# Tuning a minibinder against a colicin D immunity protein domain

The starting design is an 88-residue minibinder that lays two helices against its target, a colicin D immunity protein domain-containing protein from Pseudomonadota. All structures and binding outcomes here are computed predictions, not measurements.

Target sequence: MSLTLLEFARSFIHDRLSATVFSEAYMELWKIERDNQTLLGDASALSECLSSIFCAADMYCEDVDLREDYEYDQEQLKREVERLMEELNSTTTDNH

Starting binder sequence: NISKELAIKILLKYKNKAKKLLKKKDVSKKEIEEFVSRLLDYAFIFADYYAKNPPLKEKIQKLIKAAKEKDLKEIPEAAEEVIEELKQ

Computed backbone of the complex, before any changes:
Amino acid sequence: MSLTLLEFARSFIHDRLSATVFSEAYMELWKIERDNQTLLGDASALSECLSSIFCAADMYCEDVDLREDYEYDQEQLKREVERLMEELNSTTTDNH
Amino acid sequence: NISKELAIKILLKYKNKAKKLLKKKDVSKKEIEEFVSRLLDYAFIFADYYAKNPPLKEKIQKLIKAAKEKDLKEIPEAAEEVIEELKQ
Repeated sequence: MSLTLLEFARSFIHDRLSATVFSEAYMELWKIERDNQTLLGDASALSECLSSIFCAADMYCEDVDLREDYEYDQEQLKREVERLMEELNSTTTDNH
Repeated sequence: NISKELAIKILLKYKNKAKKLLKKKDVSKKEIEEFVSRLLDYAFIFADYYAKNPPLKEKIQKLIKAAKEKDLKEIPEAAEEVIEELKQ
């Protein structure tokens, strides 16, 4: 079960990590836990949440001059991760 | 809806990156391998979400094939086909 990824996301939305540090570290840890098969042990709802956060993290662009219209600034990334974590907490189903 | 919107944004990002790599004639082997590795992460992620949509699955599989072959010319075309299917 990918509890480390989940706690990493909690640290970010509680402002313990900058968006830059979070996005880079989260994506690398996600790949590590995929490759060591830890992600395979996750319930469907958790797996989808963590994969959606992976996508959101990759949409973050620190540089306002390089950021495309579809990319996130720090506030947009935080709101998306908060929404995804709240959806996980509210769901009672393992299906998706 | 949220997953579909993120899928389109990611596909647009990687379509644009592939086009930029095509213009850079001096791209290193490492740059191409890193790009393809990340693209394959997304292609496999999205395939699971769209397994019950045969036209979408077929286009995602075309994108996966292009990524495995490191075909920088085919990748943006395959990504656009997935984007167009997602918008329907």

The binder's first helix runs across target C55 and M59 toward a loop carrying target Y70 and E71. Its second helix covers target M27, W30 and F54, and both helices make polar contacts with target D58.

## Along the two helices and at their ends

What happens with K13Y, in the binder's first helix? The change is predicted to be very harmful. Binder K13 forms salt bridges with target D58 and E71, hydrogen-bonds to the D58 backbone and rests against target Y70. With tyrosine the binder cannot be placed reliably, probably because this acidic patch needs a positive partner.

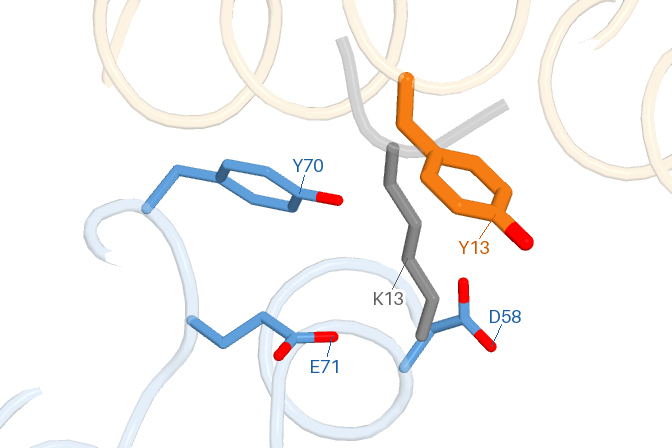
K13Y near target D58, Y70 and E71, with the old side chain gray, the new one orange and target residues blue. In every panel, a dashed line is a polar contact in that particular model; the text goes by what most predictions agree on, which may be fewer bonds.

How does N1S, at the binder's N-terminus, fare? Predicted binding is stronger. The asparagine has no lasting contact, whereas serine makes a backbone hydrogen bond with target E48, and binder I2 settles against target C55. The smaller residue may let the terminus lie closer. This variant becomes the best design so far, and S1 is carried forward.

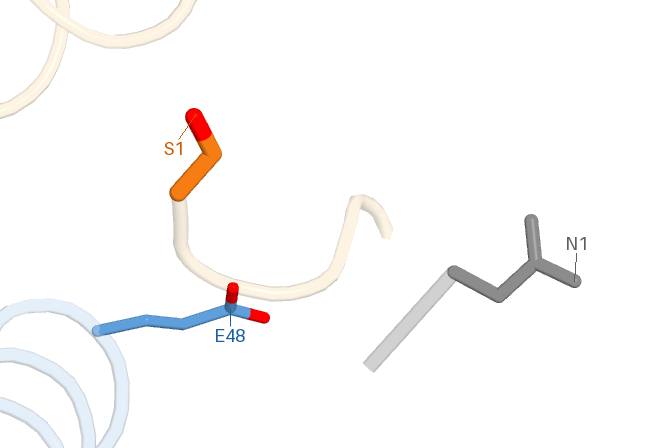
N1S beside target E48, with the old binder laid onto the new pose.

What does Y49H do in the second helix? It is predicted to be highly damaging. In the best design so far, binder Y49 has no stable partner, while histidine touches target E48 and hydrogen-bonds to target S51. Elsewhere, binder L6 trades target S52 for A56 and Y72, and binder R38 leaves target M27. These mixed shifts do not explain so large a setback.

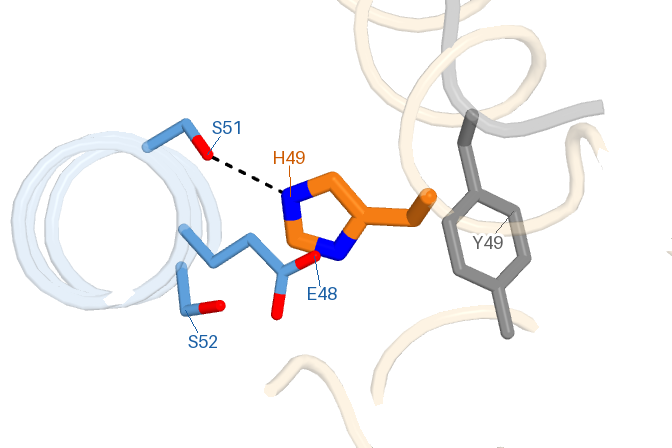
Y49H with target E48, S51 and S52.

And K9L, in the first helix? Predicted binding is much weaker. Binder K9 lies against target M59 and Y70, and the leucine variant finds no dependable binding position. Lysine's long, flexible chain, or its charge near an acidic surface, may supply something a branched hydrocarbon cannot.

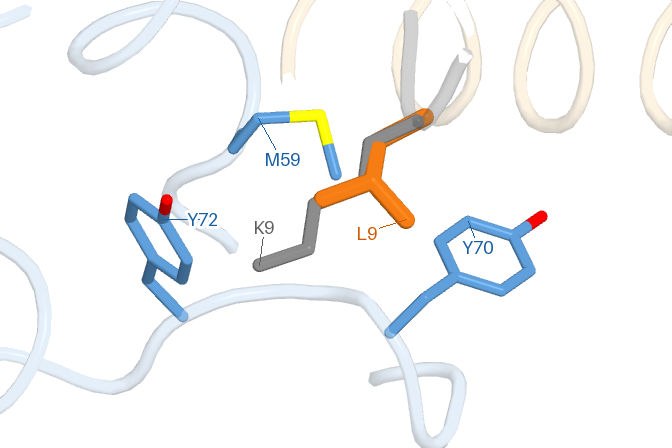
K9L with target M59, Y70 and Y72.

What comes of V36A, in the second helix? The change is predicted to be harmful. Neither side chain makes lasting contact with the target, yet binder I2 loses its hold on target C55. The effect is presumably indirect, perhaps through the binder's own packing.

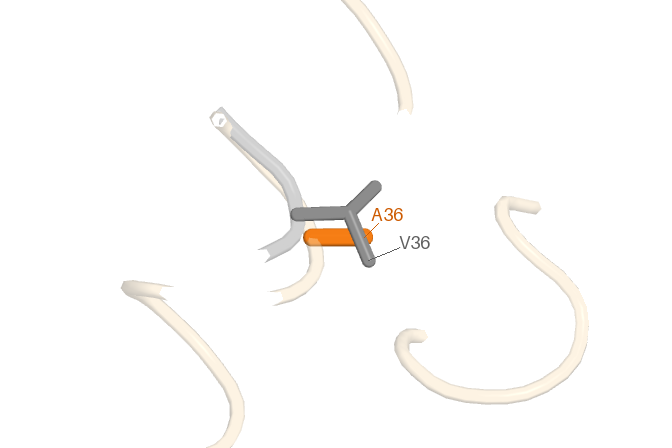
V36A, with no target residue close enough to be drawn.

## Charged side chains and the surface between them

How does D41Y affect the design? It is predicted to be severely damaging. Binder D41, in the second helix, pairs with the positive charge of target R34 and touches target F54. Tyrosine exchanges these for contact with target W30, while binder L6 leaves target S52 and C55. The added aromatic contact apparently cannot replace the salt bridge.

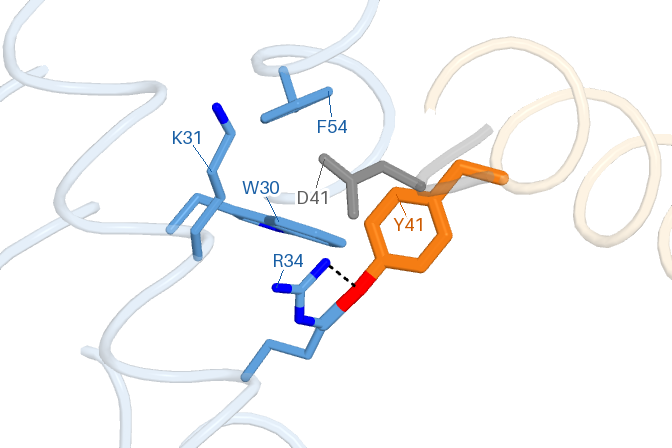
D41Y among target W30, K31, R34 and F54.

What about K20L, farther along the first helix? Predicted binding is far weaker. Binder K20 makes a salt bridge with E68 in the target's loop. Leucine has no charge to offer, and the binder's placement becomes uncertain, which suggests that this outlying pair helps orient the helix.

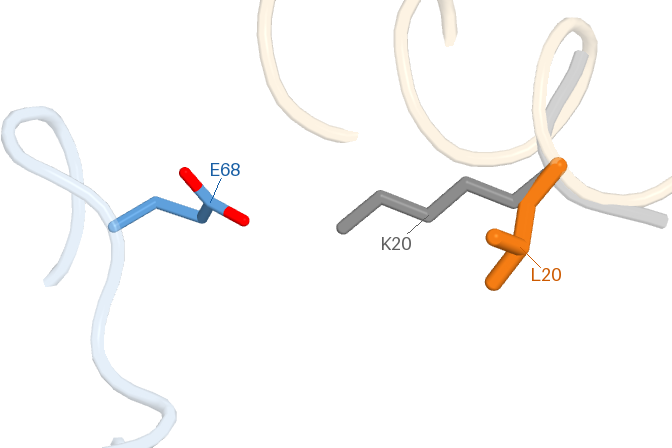
K20L beside target E68.

What follows from R38K, in the second helix? The change is predicted to be very harmful. Binder R38 leans on target M27 and forms a salt bridge with target D58, despite the like charge of target K31 nearby. Lysine sustains no contact, and binder K13 loses its bridge to target E71, although binder D41 gains one to target K31. Arginine's reach and broad charged tip seem to matter beyond charge alone.

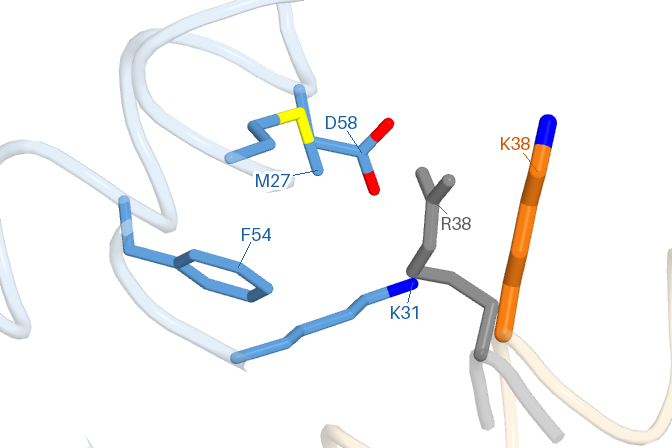
R38K among target M27, K31, F54 and D58.

How does I10M turn out in the first helix? Predicted binding is weaker. Methionine meets target C55 and M59 just as isoleucine does, but binder K9 loses target M59 and binder S1 loses its bond to target E48. The stiffer, branched isoleucine may seat the helix better on this sulfur-containing patch.

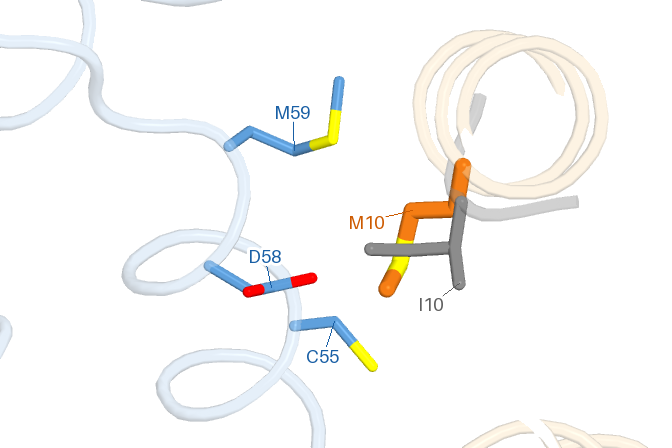
I10M with target C55, D58 and M59.

What is the effect of K13F? It is predicted to be highly damaging. Phenylalanine cannot reproduce the lysine's salt bridges to target D58 and E71 or its hydrogen bond, and no reliable arrangement of the complex emerges. Both aromatic replacements thus point to a need for a slender, positive side chain.

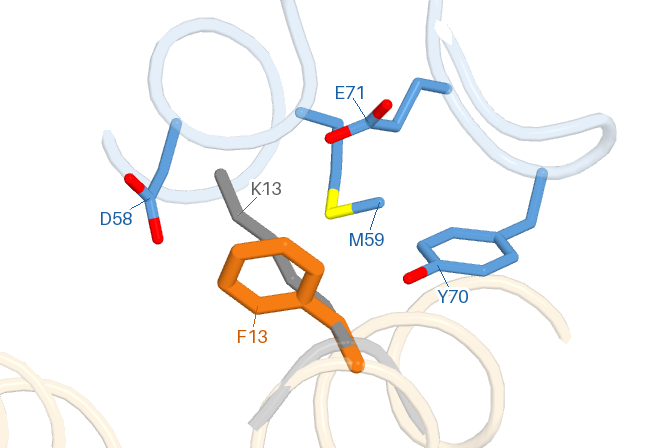
K13F among target D58, M59, Y70 and E71.

Where does I45Q, in the second helix, lead? Predicted binding is much weaker. Binder I45 nestles against the rings of target W30 and F54, whereas glutamine keeps only W30. Binder R38 also loses target M27, and binder I2 loses target S52. A polar amide is probably a poor match for this aromatic surface.

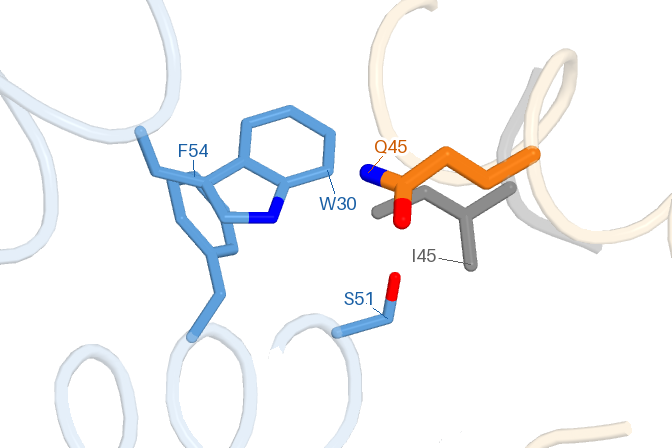
I45Q with target W30, S51 and F54.

What does L12H bring to the first helix? The change is predicted to be harmful. Binder L12 only grazes target Y70, and histidine holds no contact. So small a difference explains little, though histidine's lower tendency to form helices could contribute.

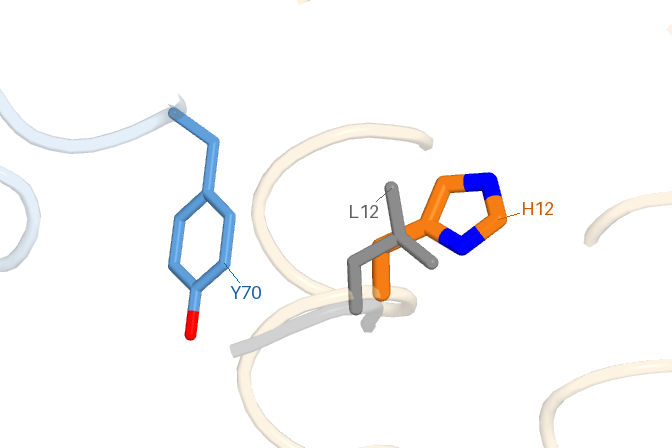
L12H beside target Y70.

How does the design respond to R38V? Predicted binding is far weaker. Valine gives up arginine's contact with target M27 and its salt bridge to target D58. Binder L6 gains target A56 and binder Y49 bonds to the backbone of target E48, apparently without compensating. As with lysine, the likely problem is failing to engage the target from this position.

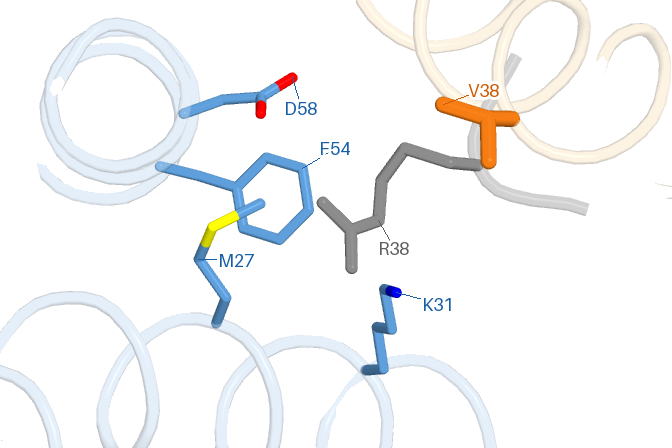
R38V among target M27, K31, F54 and D58.

What happens with Y42H, in the second helix? The change is predicted to be highly advantageous. Like tyrosine, histidine sits against target F54, C55 and D58 and hydrogen-bonds to D58. The differences lie elsewhere: binder S1 moves its backbone hydrogen bond from target E48 to E87, binder I2 gains one with target S52, binder L6 shifts from target S52 to A56, and binder K9 leaves target M59. The smaller ring may let the binder settle more comfortably while preserving the central bond. This variant, carrying S1 and H42, becomes the best design so far.

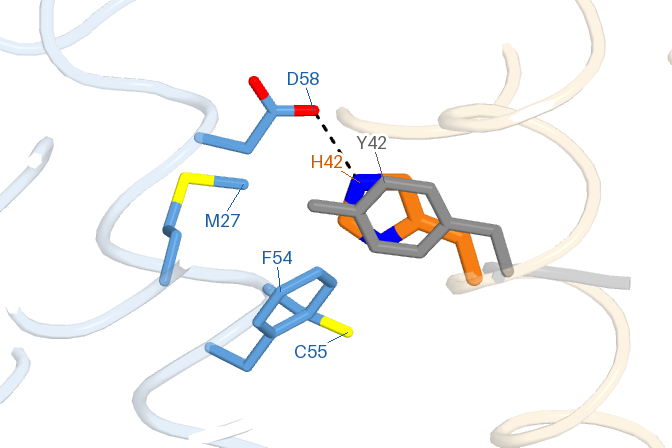
Y42H among target M27, F54, C55 and D58.

## Around the rim of the interface

What does Y49H do with binder H42 in place? It is predicted to be tolerated, with no real gain. Binder Y49 now touches target E48; histidine keeps that contact and adds a hydrogen bond to target S51, while binder S1 loses its bond to target E87. The same change is predicted to be very harmful alongside binder Y42, so its effect depends on the surrounding design. It is not carried forward.

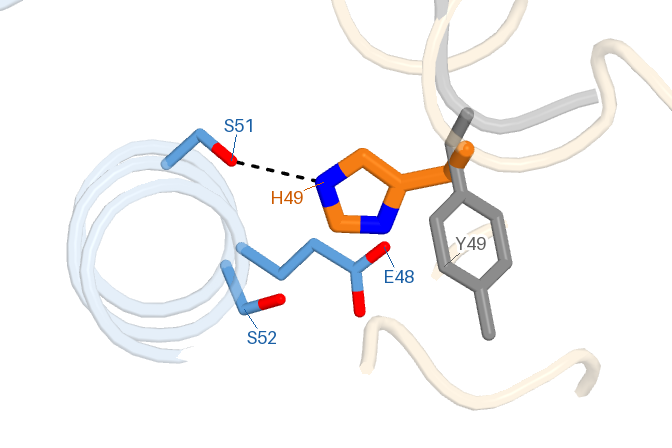
Y49H near target E48, S51 and S52.

How about L12I, in the first helix? Predicted binding is essentially unchanged. Both side chains rest against target Y70. Taken with the histidine variant, this suggests that aliphatic character matters more here than exact branching. Leucine stays.

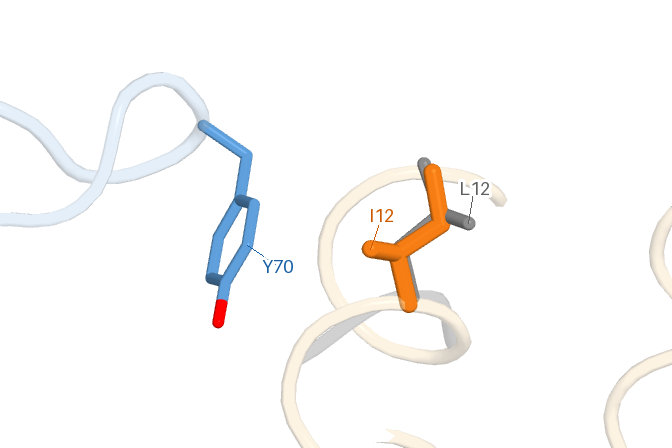
L12I beside target Y70.

What results from Y49F? The change is predicted to be harmless, but offers no advantage. Phenylalanine lies against target E48 as tyrosine does, so the hydroxyl appears dispensable. The best design so far keeps its tyrosine.

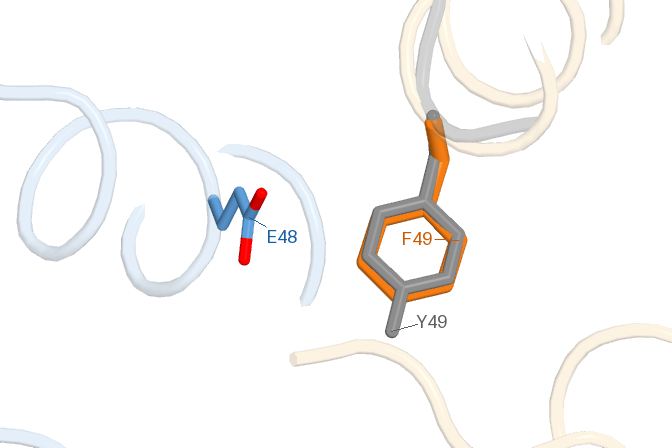
Y49F beside target E48.

How does D41G fare in the second helix? It is predicted to be very damaging. The salt bridge to target R34 disappears, and glycine merely brushes target W30, R34 and F54. Binder L6 also slips from target C55 and A56 to M59. Glycine may loosen the helix, but the loss it shares with tyrosine, and so the likelier cause, is the negative charge.

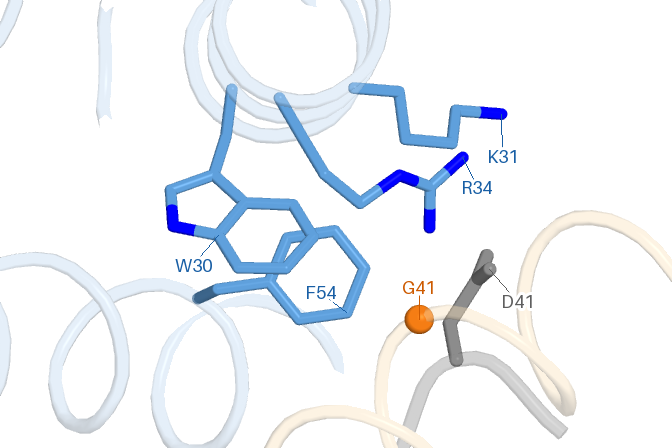
D41G among target W30, K31, R34 and F54.

## The interface as a whole

The best design overall combines N1S and Y42H, and its predicted binding is much stronger than that of the starting design, with a confidently modelled interface.

Final binder sequence: SISKELAIKILLKYKNKAKKLLKKKDVSKKEIEEFVSRLLDHAFIFADYYAKNPPLKEKIQKLIKAAKEKDLKEIPEAAEEVIEELKQ

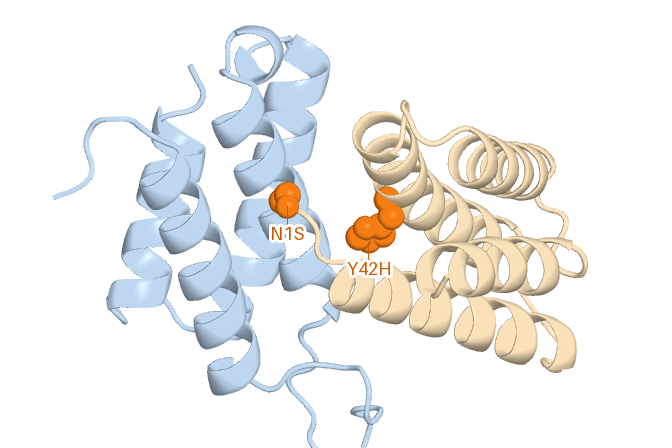
The whole final complex, with the target pale blue, the binder pale orange and the side chains changed by N1S and Y42H as orange spheres.

What does this target want from a binder? The predictions favor surrounding target D58 with polar partners: lysine at binder position 13, arginine at 38, and histidine in preference to tyrosine at 42. Binder Y14 also bonds to target D58, though it is never varied. Farther out, they favor matched charges, with binder K20 facing target E68 and binder D41 facing target R34.

For the nonpolar surfaces, the predictions favor isoleucine at binder position 10, against target C55 and M59, and at 45, against target W30 and F54. Beside target Y70, they prefer lysine at binder position 9 and leucine or isoleucine at 12. Serine suits the binder's N-terminus, and position 49 accepts tyrosine, phenylalanine or histidine once H42 is present.

They argue against replacing the binder's interface charges with neutral residues, treating lysine as a stand-in for R38, putting methionine at 10, making 12 or 45 polar, or trimming V36 to alanine, even though that valine makes no lasting contact with the target.